How can a binder cover exposed leucine and valine side chains while satisfying the polar and charged groups among them? That is the problem posed by this largely helical site on an anti-sigma factor antagonist from a Solirubrobacterales bacterium. Every structure and binding effect described here is computed, not measured.

Target sequence: MQSNFAVETHITGGVVRLALSGELDLVSTPALERAMDELTPEVELIIIDLRAVEFMDSTGLHGVLRAQQRAHDSSQRFALIRGGDQVQRLFELTGVAEGLTIVDSPGELVEAHGTSWRQAETET

Starting nanobody: QVQLQESGGGLVQAGGSLRLSCAASGTTFSIFLSGWYRQAPGKEREFVATIFRDGITNYADSVKGRFTISRDNAKNTVYLQMNSLKPEDTAVYYCAVFVVTGGRRRTLNPYWGQGTQVTVSS

A model of the two together, with the target as the first chain:
């Protein structure tokens, strides 16, 4: 059975936004991990954009946590753009929301000095 | 089915400590994480602490440094050590376990305990 899952990578300067769409689960989590594997050490901020994620299960949740740990191990900043109700309830119930940087929109990430976040959004 | 038995609540003065226990029985092999949640009168239930099967822990900001979640896998029991208690910690504390179900969609399904009262007097 094939998932409708996709990862779109948007790079501007030292900022990478991984835009996820569809269902993040056992079948599709490896695609997120491959996208993380392809990032270079020069990346300063990794953004996982959950706005188009329709469903996340426990495997997907662990995939996000591993991505965070990898970023922290490489001294890279890590943030999420808030997903829909199902995803956010999963984060709240499991308690992981407290340890994640979650913003409501891409605009909230531009408060950092002259970030390329806005440039990445307009180039998509 | 998973059944949960909480214990360890009670009345304690501010600055004191309590240790909550939650013993799980039934089909416990599919528990993905366990946690503690609390509900004060007139408020919604809120997250306190969780511990994943692989040992990752998470804490609400309001309890970090004061509360510690831990687990004894041989007893299928999760604990919440609560130190430096404050009156605002007064609530009914609920244990929950989250069981993984399904094939490809590995969804988390909660089972809740009955709750144990913690009262912190000033």
């Amino acid at each position: 059975m094939q998932s409708n899952f996709a990862v779109e990578t948007h790079i501007t300067g030292g900022v990478v936004r991984l835009a996820l769409s569809g269902e993040l689960d056992l079948v599709s989590t490896p695609a997120l991990e491959r996208a993380m594997d392809e990032l270079t050490p020069e990346v300063e901020l990794i953004i996982i954009d959950l706005r188009a994620v329709e469903f996340m299960d426990s495997t997907g949740l662990h995939g996000v946590l591993r991505a965070q740990q990898r970023a922290h191990d490489s001294s890279q900043r890590f943030a999420l753009i808030r997903g829909g109700d199902q995803v956010q309830r999963l984060f709240e119930l499991t308690g992981v929301a407290e340890g994640l940087t979650i913003v409501d929109s891409p605009g909230e990430l531009v408060e950092a000095h002259g970030t390329s976040w806005r440039q990445a959004e307009t180039e998509t | 089915q998973v059944q949960l038995q909480e214990s360890g609540g009670g009345l304690v003065q501010a600055g004191g400590s309590l240790r909550l226990s939650c013993a799980a029985s039934g089909t416990t092999f599919s528990i993905f994480l366990s946690g503690w949640y609390r509900q004060a009168p007139g408020k919604e239930r809120e997250f306190v602490a969780t511990i994943f099967r692989d040992g990752i822990t998470n804490y609400a900001d309001s309890v970090k440094g004061r509360f510690t979640i831990s687990r004894d896998n041989a007893k299928n029991t999760v604990y919440l050590q609560m130190n430096s208690l404050k009156p605002e910690d007064t609530a009914v504390y609920y244990c929950a376990v989250f069981v993984v179900t399904g094939g490809r969609r590995r969804t988390l399904n909660p089972y809740w305990g009955q709750g144990t009262q913690v009262t912190v007097s000033s």

Numbering runs sequentially along each chain, not by an antibody scheme. Each trial mutates the baseline, the best binder so far, and is compared with it.

## Trial 1: Position 105

Methionine goes in place of Arg105, a CDR3 residue that forms a salt bridge with target Glu23 and rests against Phe55. Predicted binding is essentially unchanged, and arginine stays. Methionine meets target Asp57 and Ser58 instead, so the salt bridge appears replaceable.

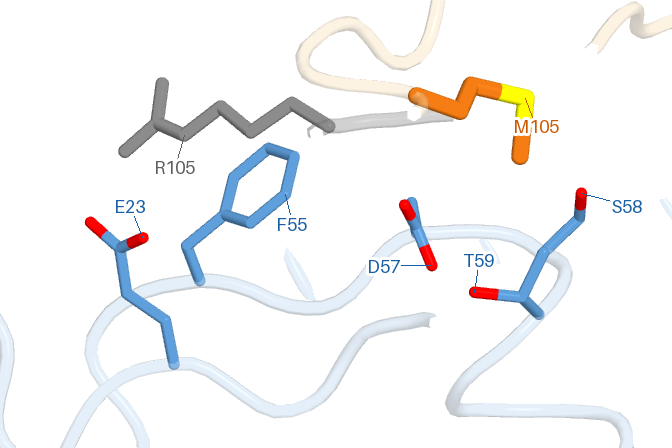
Methionine (orange) in place of Arg105 (gray), with target Glu23, Phe55, Asp57 and Ser58 in blue. Each close-up shows one of several predicted models, with close polar atoms joined by dashes; the text follows the consensus of the predictions, so the two can differ.

## Trial 2: Position 52

Glutamine stands in place of Phe52, whose ring reaches from CDR2 to target Leu61, Leu65 and Val96. The variant scores far below the baseline and is dropped. It cannot be placed reliably on the target, plausibly because a polar amide covers hydrophobic side chains poorly.

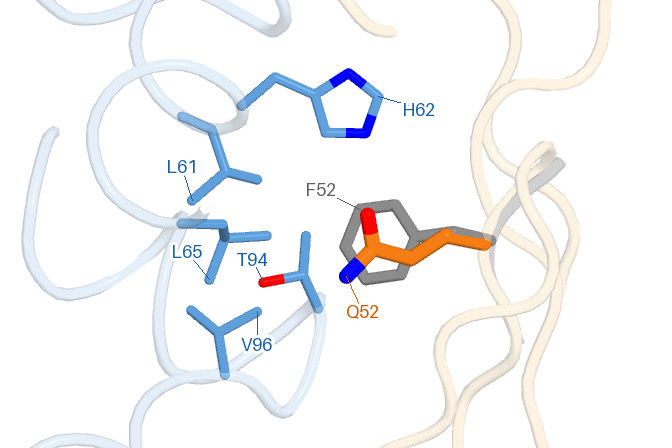
Glutamine in place of Phe52, overlaid on the earlier pose with target Leu61, Leu65 and Val96.

## Trial 3: Position 50

In CDR2, Thr50 touches target Thr94 and hydrogen-bonds to its backbone. Isoleucine in place of Thr50 is predicted to improve binding and enters the baseline. Isoleucine contacts target Val96, as does binder Phe47 now, while binder Tyr37 moves its hydrogen bond from the backbone of target Leu93 to that of Thr94. The gain probably comes from covering Val96 while Thr94 keeps a partner.

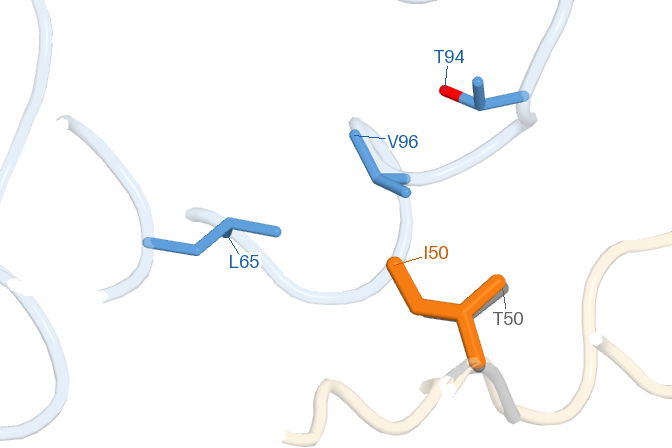
Isoleucine in place of Thr50 near target Thr94 and Val96, with the old binder overlaid on the new pose.

## Trial 4: Position 32

Tryptophan goes in place of Phe32, a CDR1 residue lying against target Ser58 and His62. The modelled interaction gets stronger, and the mutation is kept. Tryptophan contacts target Thr59 and His62 and hydrogen-bonds to Ser58. An indole likely suits this polar patch because it combines an aromatic face with an NH donor.

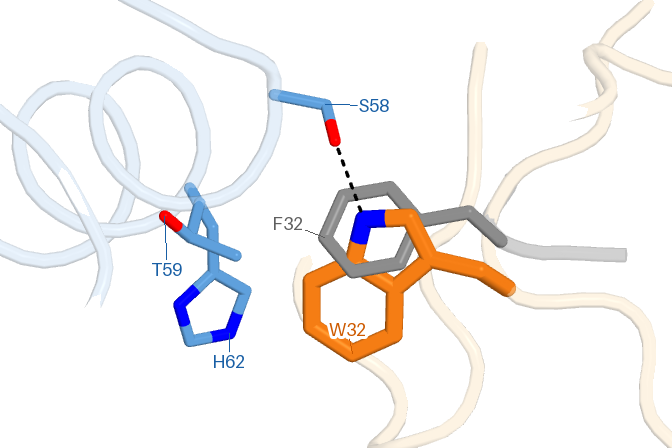
Tryptophan in place of Phe32, with target Ser58, Thr59 and His62.

## Trial 5: Position 108

Leu108 in CDR3 nestles against target Ser58 and Leu93. Arginine in place of Leu108 gives a much poorer predicted binder, so leucine remains. Arginine only grazes target Phe55, and the nanobody shifts. A long, charged side chain presumably fits badly where leucine met a nonpolar partner.

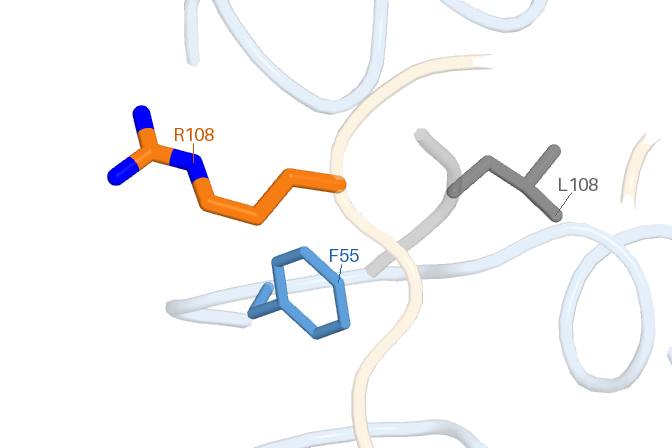
Arginine in place of Leu108 near target Phe55, with the old binder overlaid on the new pose.

## Trial 6: Position 59

This trial puts histidine in place of Tyr59, a CDR2 residue that just brushes target Glu98 and Gly99. The variant is superior by the score and becomes the baseline. Histidine makes the same faint contacts, which leave the gain unexplained.

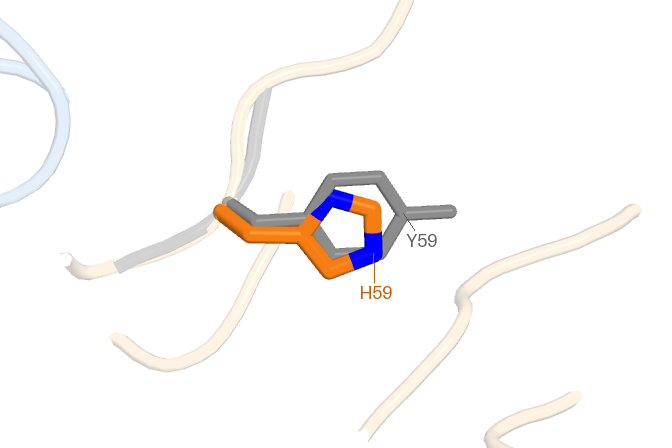
Histidine in place of Tyr59, with no target residue near enough to draw.

## Trial 7: Position 56

Ile56 in CDR2 spans target His62, Leu65 and Arg66. Alanine in place of Ile56 is predicted to impair binding greatly and is discarded. Of those partners, alanine reaches only His62, and binder Trp32 loses its hydrogen bond. Isoleucine's bulk seems necessary to cover this stretch of helix.

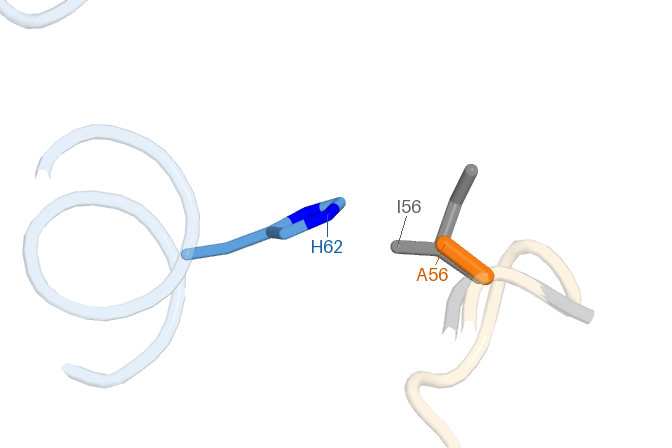
Alanine in place of Ile56 near target His62, with the old binder overlaid on the new pose.

## Trial 8: Position 50

Leucine goes in place of Ile50, which contacts target Val96. The two designs score about level, and isoleucine stays. Leucine also meets Val96, suggesting that nonpolar character matters more here than branching.

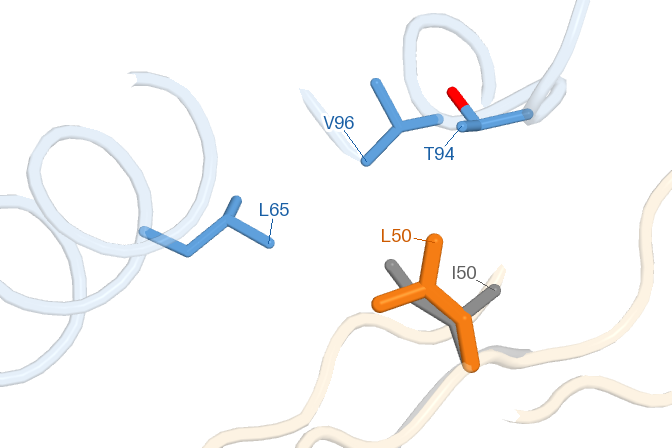
Leucine in place of Ile50, with target Leu65, Thr94 and Val96.

## Trial 9: Position 105

Binder Arg105 still pairs with target Glu23 and touches Phe55. With serine in place of Arg105, the modelled interaction hardly changes, and the baseline stands. Serine merely skims target Asp57, but binder Arg106 takes up the Phe55 contact, which may compensate.

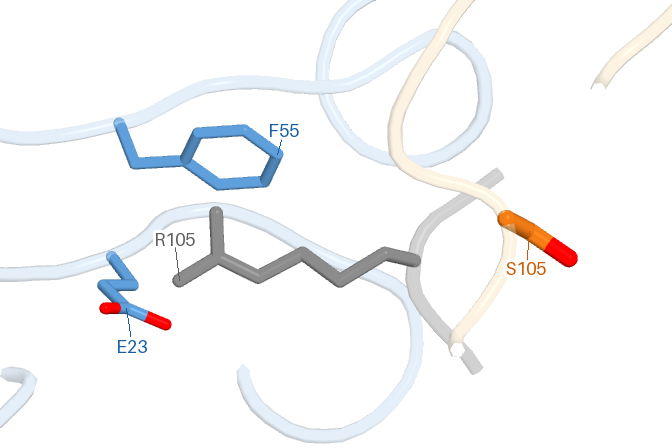
Serine in place of Arg105, with target Glu23 and Phe55.

## Trial 10: Position 110

Leucine stands in place of Pro110, a CDR3 residue resting on target Leu93. The variant is far inferior by the score and is set aside. Leucine scarcely reaches Leu93, and the binder changes position. Proline's rigid ring may hold the loop in a shape that hydrophobicity alone cannot maintain.

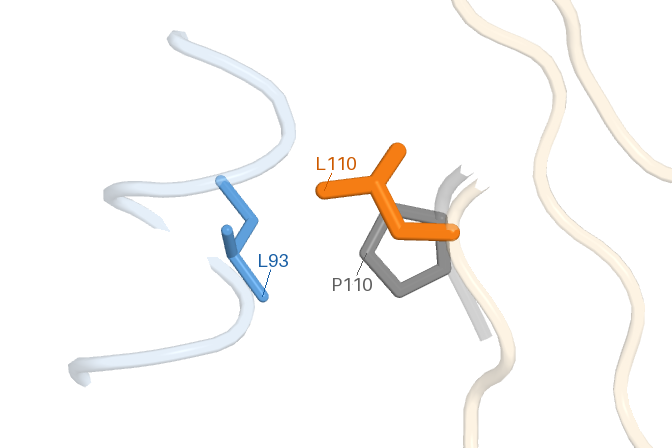
Leucine in place of Pro110 near target Leu93, with the old binder overlaid on the new pose.

## Trial 11: Position 54

Asp54 in CDR2 lies against target His62 and hydrogen-bonds to it. Glutamate in place of Asp54 scores far below the baseline, so aspartate stays. Only a glancing contact with His62 survives, and binder Trp32 loses its bond to target Ser58. With charge conserved, the extra methylene probably spoils the geometry.

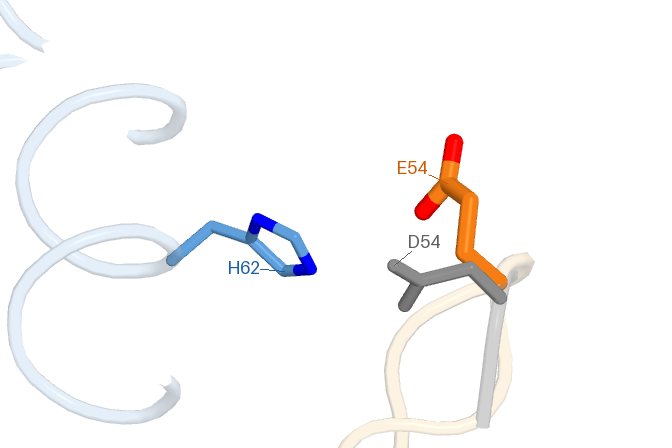
Glutamate in place of Asp54, with target His62.

## Trial 12: Position 52

Glycine goes in place of Phe52, which now covers target Leu61 and His62. The modelled interaction gets much weaker, and the mutation is dropped. Glycine hardly meets His62, the pose moves, and binder Trp32 loses its hold on target Ser58, Thr59 and His62. Removing the ring likely leaves a gap that unsettles its neighbors.

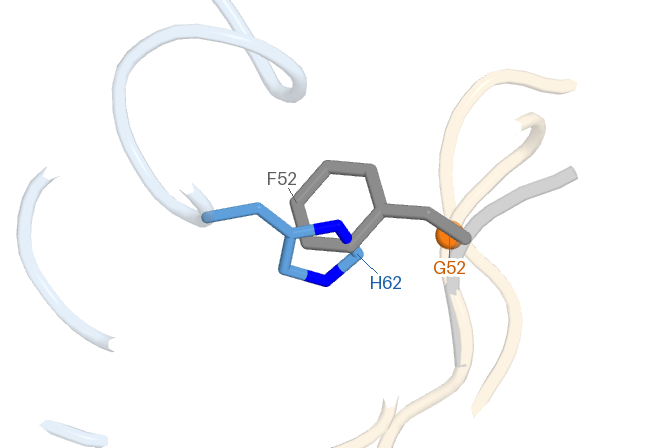
Glycine in place of Phe52 near target His62, with the old binder overlaid on the new pose.

## Trial 13: Position 98

Phe98 in CDR3 presses against target Leu93. Leucine in place of Phe98 makes a far poorer predicted binder and is not kept. It only brushes target Leu90 and Leu93, and the nanobody shifts. The smaller side chain apparently lacks the ring's reach.

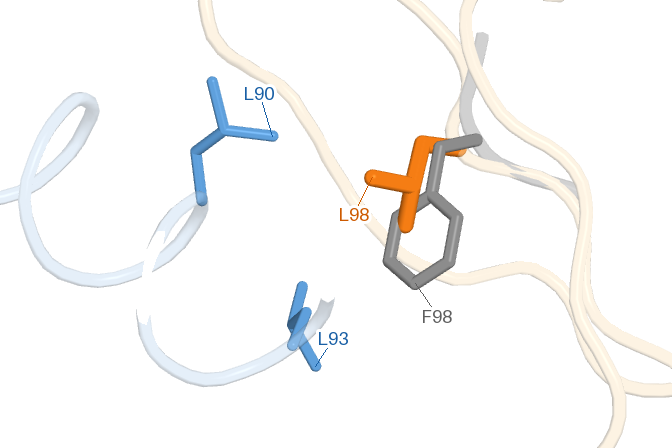
Leucine in place of Phe98 near target Leu90 and Leu93, with the old binder overlaid on the new pose.

## Trial 14: Position 52

Glutamine in place of Phe52 returns, now in a baseline where the ring touches target Leu61 and His62. It is predicted to impair binding severely, and phenylalanine remains. Again no dependable binding arrangement emerges, suggesting that the intervening mutations have not relieved the need for nonpolar cover.

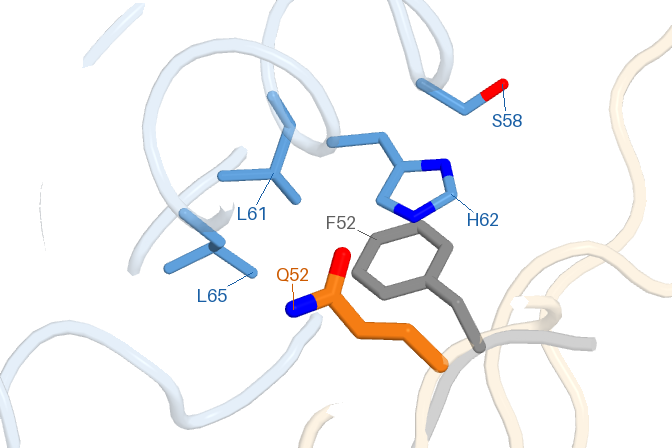
Glutamine in place of Phe52, with target Ser58, Leu61, His62 and Leu65.

## Trial 15: Position 58

Asn58 in CDR2 contacts target Leu65 and Gly99, hydrogen-bonding to the glycine's backbone. Threonine in place of Asn58 scores below the baseline and is discarded. It touches target Leu65 and Val96 but lacks the hydrogen bond, a loss the new packing probably fails to repay.

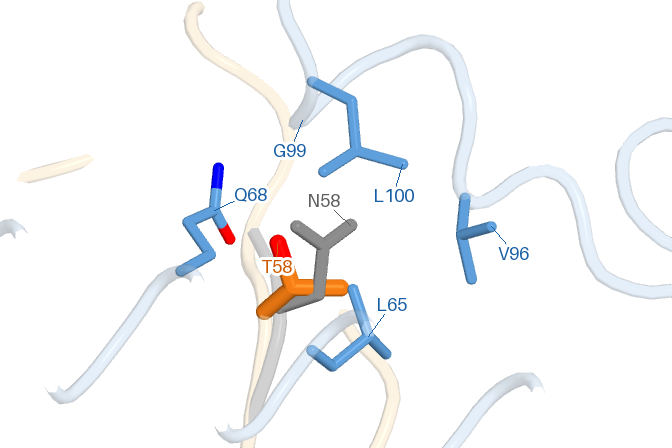
Threonine in place of Asn58, with target Leu65, Val96 and Gly99.

## Trial 16: Position 58

Aspartate goes in place of Asn58, the partner of target Leu65 and Gly99. By the score it is far inferior, so asparagine stays. No trustworthy pose is available to inspect. One possibility is that the site needs a hydrogen-bond donor, which a carboxylate is not, and also penalizes buried charge.

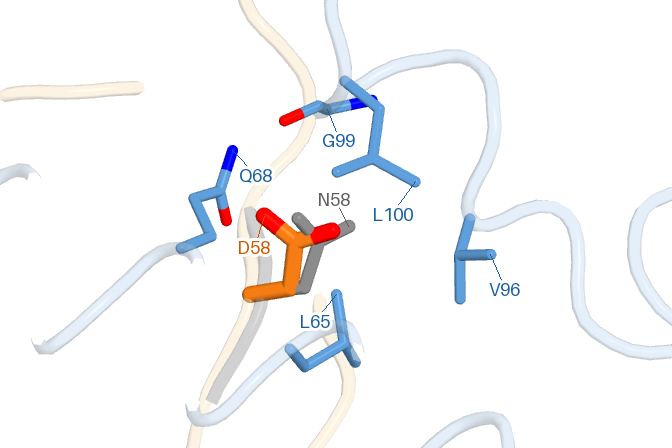
Aspartate in place of Asn58, overlaid on the earlier pose with target Leu65, Val96 and Gly99.

## Trial 17: Position 52

Leucine stands in place of Phe52, the ring against target Leu61 and His62. The modelled interaction gets far weaker, and the baseline holds. Leucine meets target His62 and Leu65, while binder Trp32 exchanges its hydrogen bond to target Ser58 for one to His62. Taken with glutamine and glycine, this suggests that the ring's size and flatness matter beyond hydrophobicity.

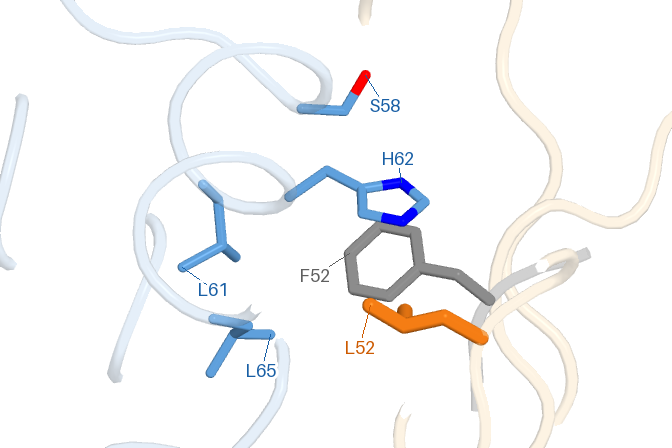
Leucine in place of Phe52, with target Ser58, Leu61, His62 and Leu65.

## What the target wants

The best design carries isoleucine in place of Thr50, tryptophan in place of Phe32 and histidine in place of Tyr59. It is a far better predicted binder than the start, with a confidently modelled interface.

Final sequence: QVQLQESGGGLVQAGGSLRLSCAASGTTFSIWLSGWYRQAPGKEREFVAIIFRDGITNHADSVKGRFTISRDNAKNTVYLQMNSLKPEDTAVYYCAVFVVTGGRRRTLNPYWGQGTQVTVSS

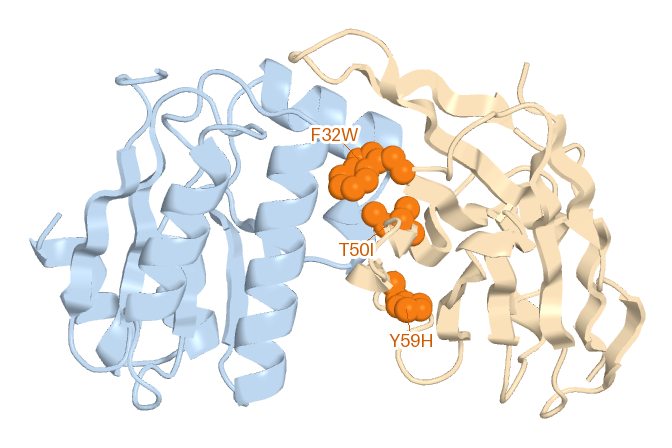
The final complex, with the target pale blue, the binder pale orange and the mutated side chains as orange spheres.

Along the target helix from Ser58 to Arg66, the predictions favor a binder with a hydrogen-bonding aromatic at position 32, phenylalanine at 52, a short carboxylate at 54 and nonpolar bulk at 56. Around target Leu93 they favor binder Phe98, Leu108 and Pro110.

Near target Val96 and Gly99, the preference is for isoleucine or leucine at binder position 50 and a neutral amide at 58. Framework Tyr37 and Phe47 add contacts nearby, though neither is tested. Histidine is favored over tyrosine at binder position 59 for unclear reasons, while 105 tolerates losing its salt bridge.

The predictions argue against shrinking binder side chains at 52, 56 or 98, lengthening Asp54, trading Pro110 for leucine, or introducing aspartate at 58 or arginine at 108. Even conservative mutations can be costly in the model, so shape deserves as much attention as chemical class.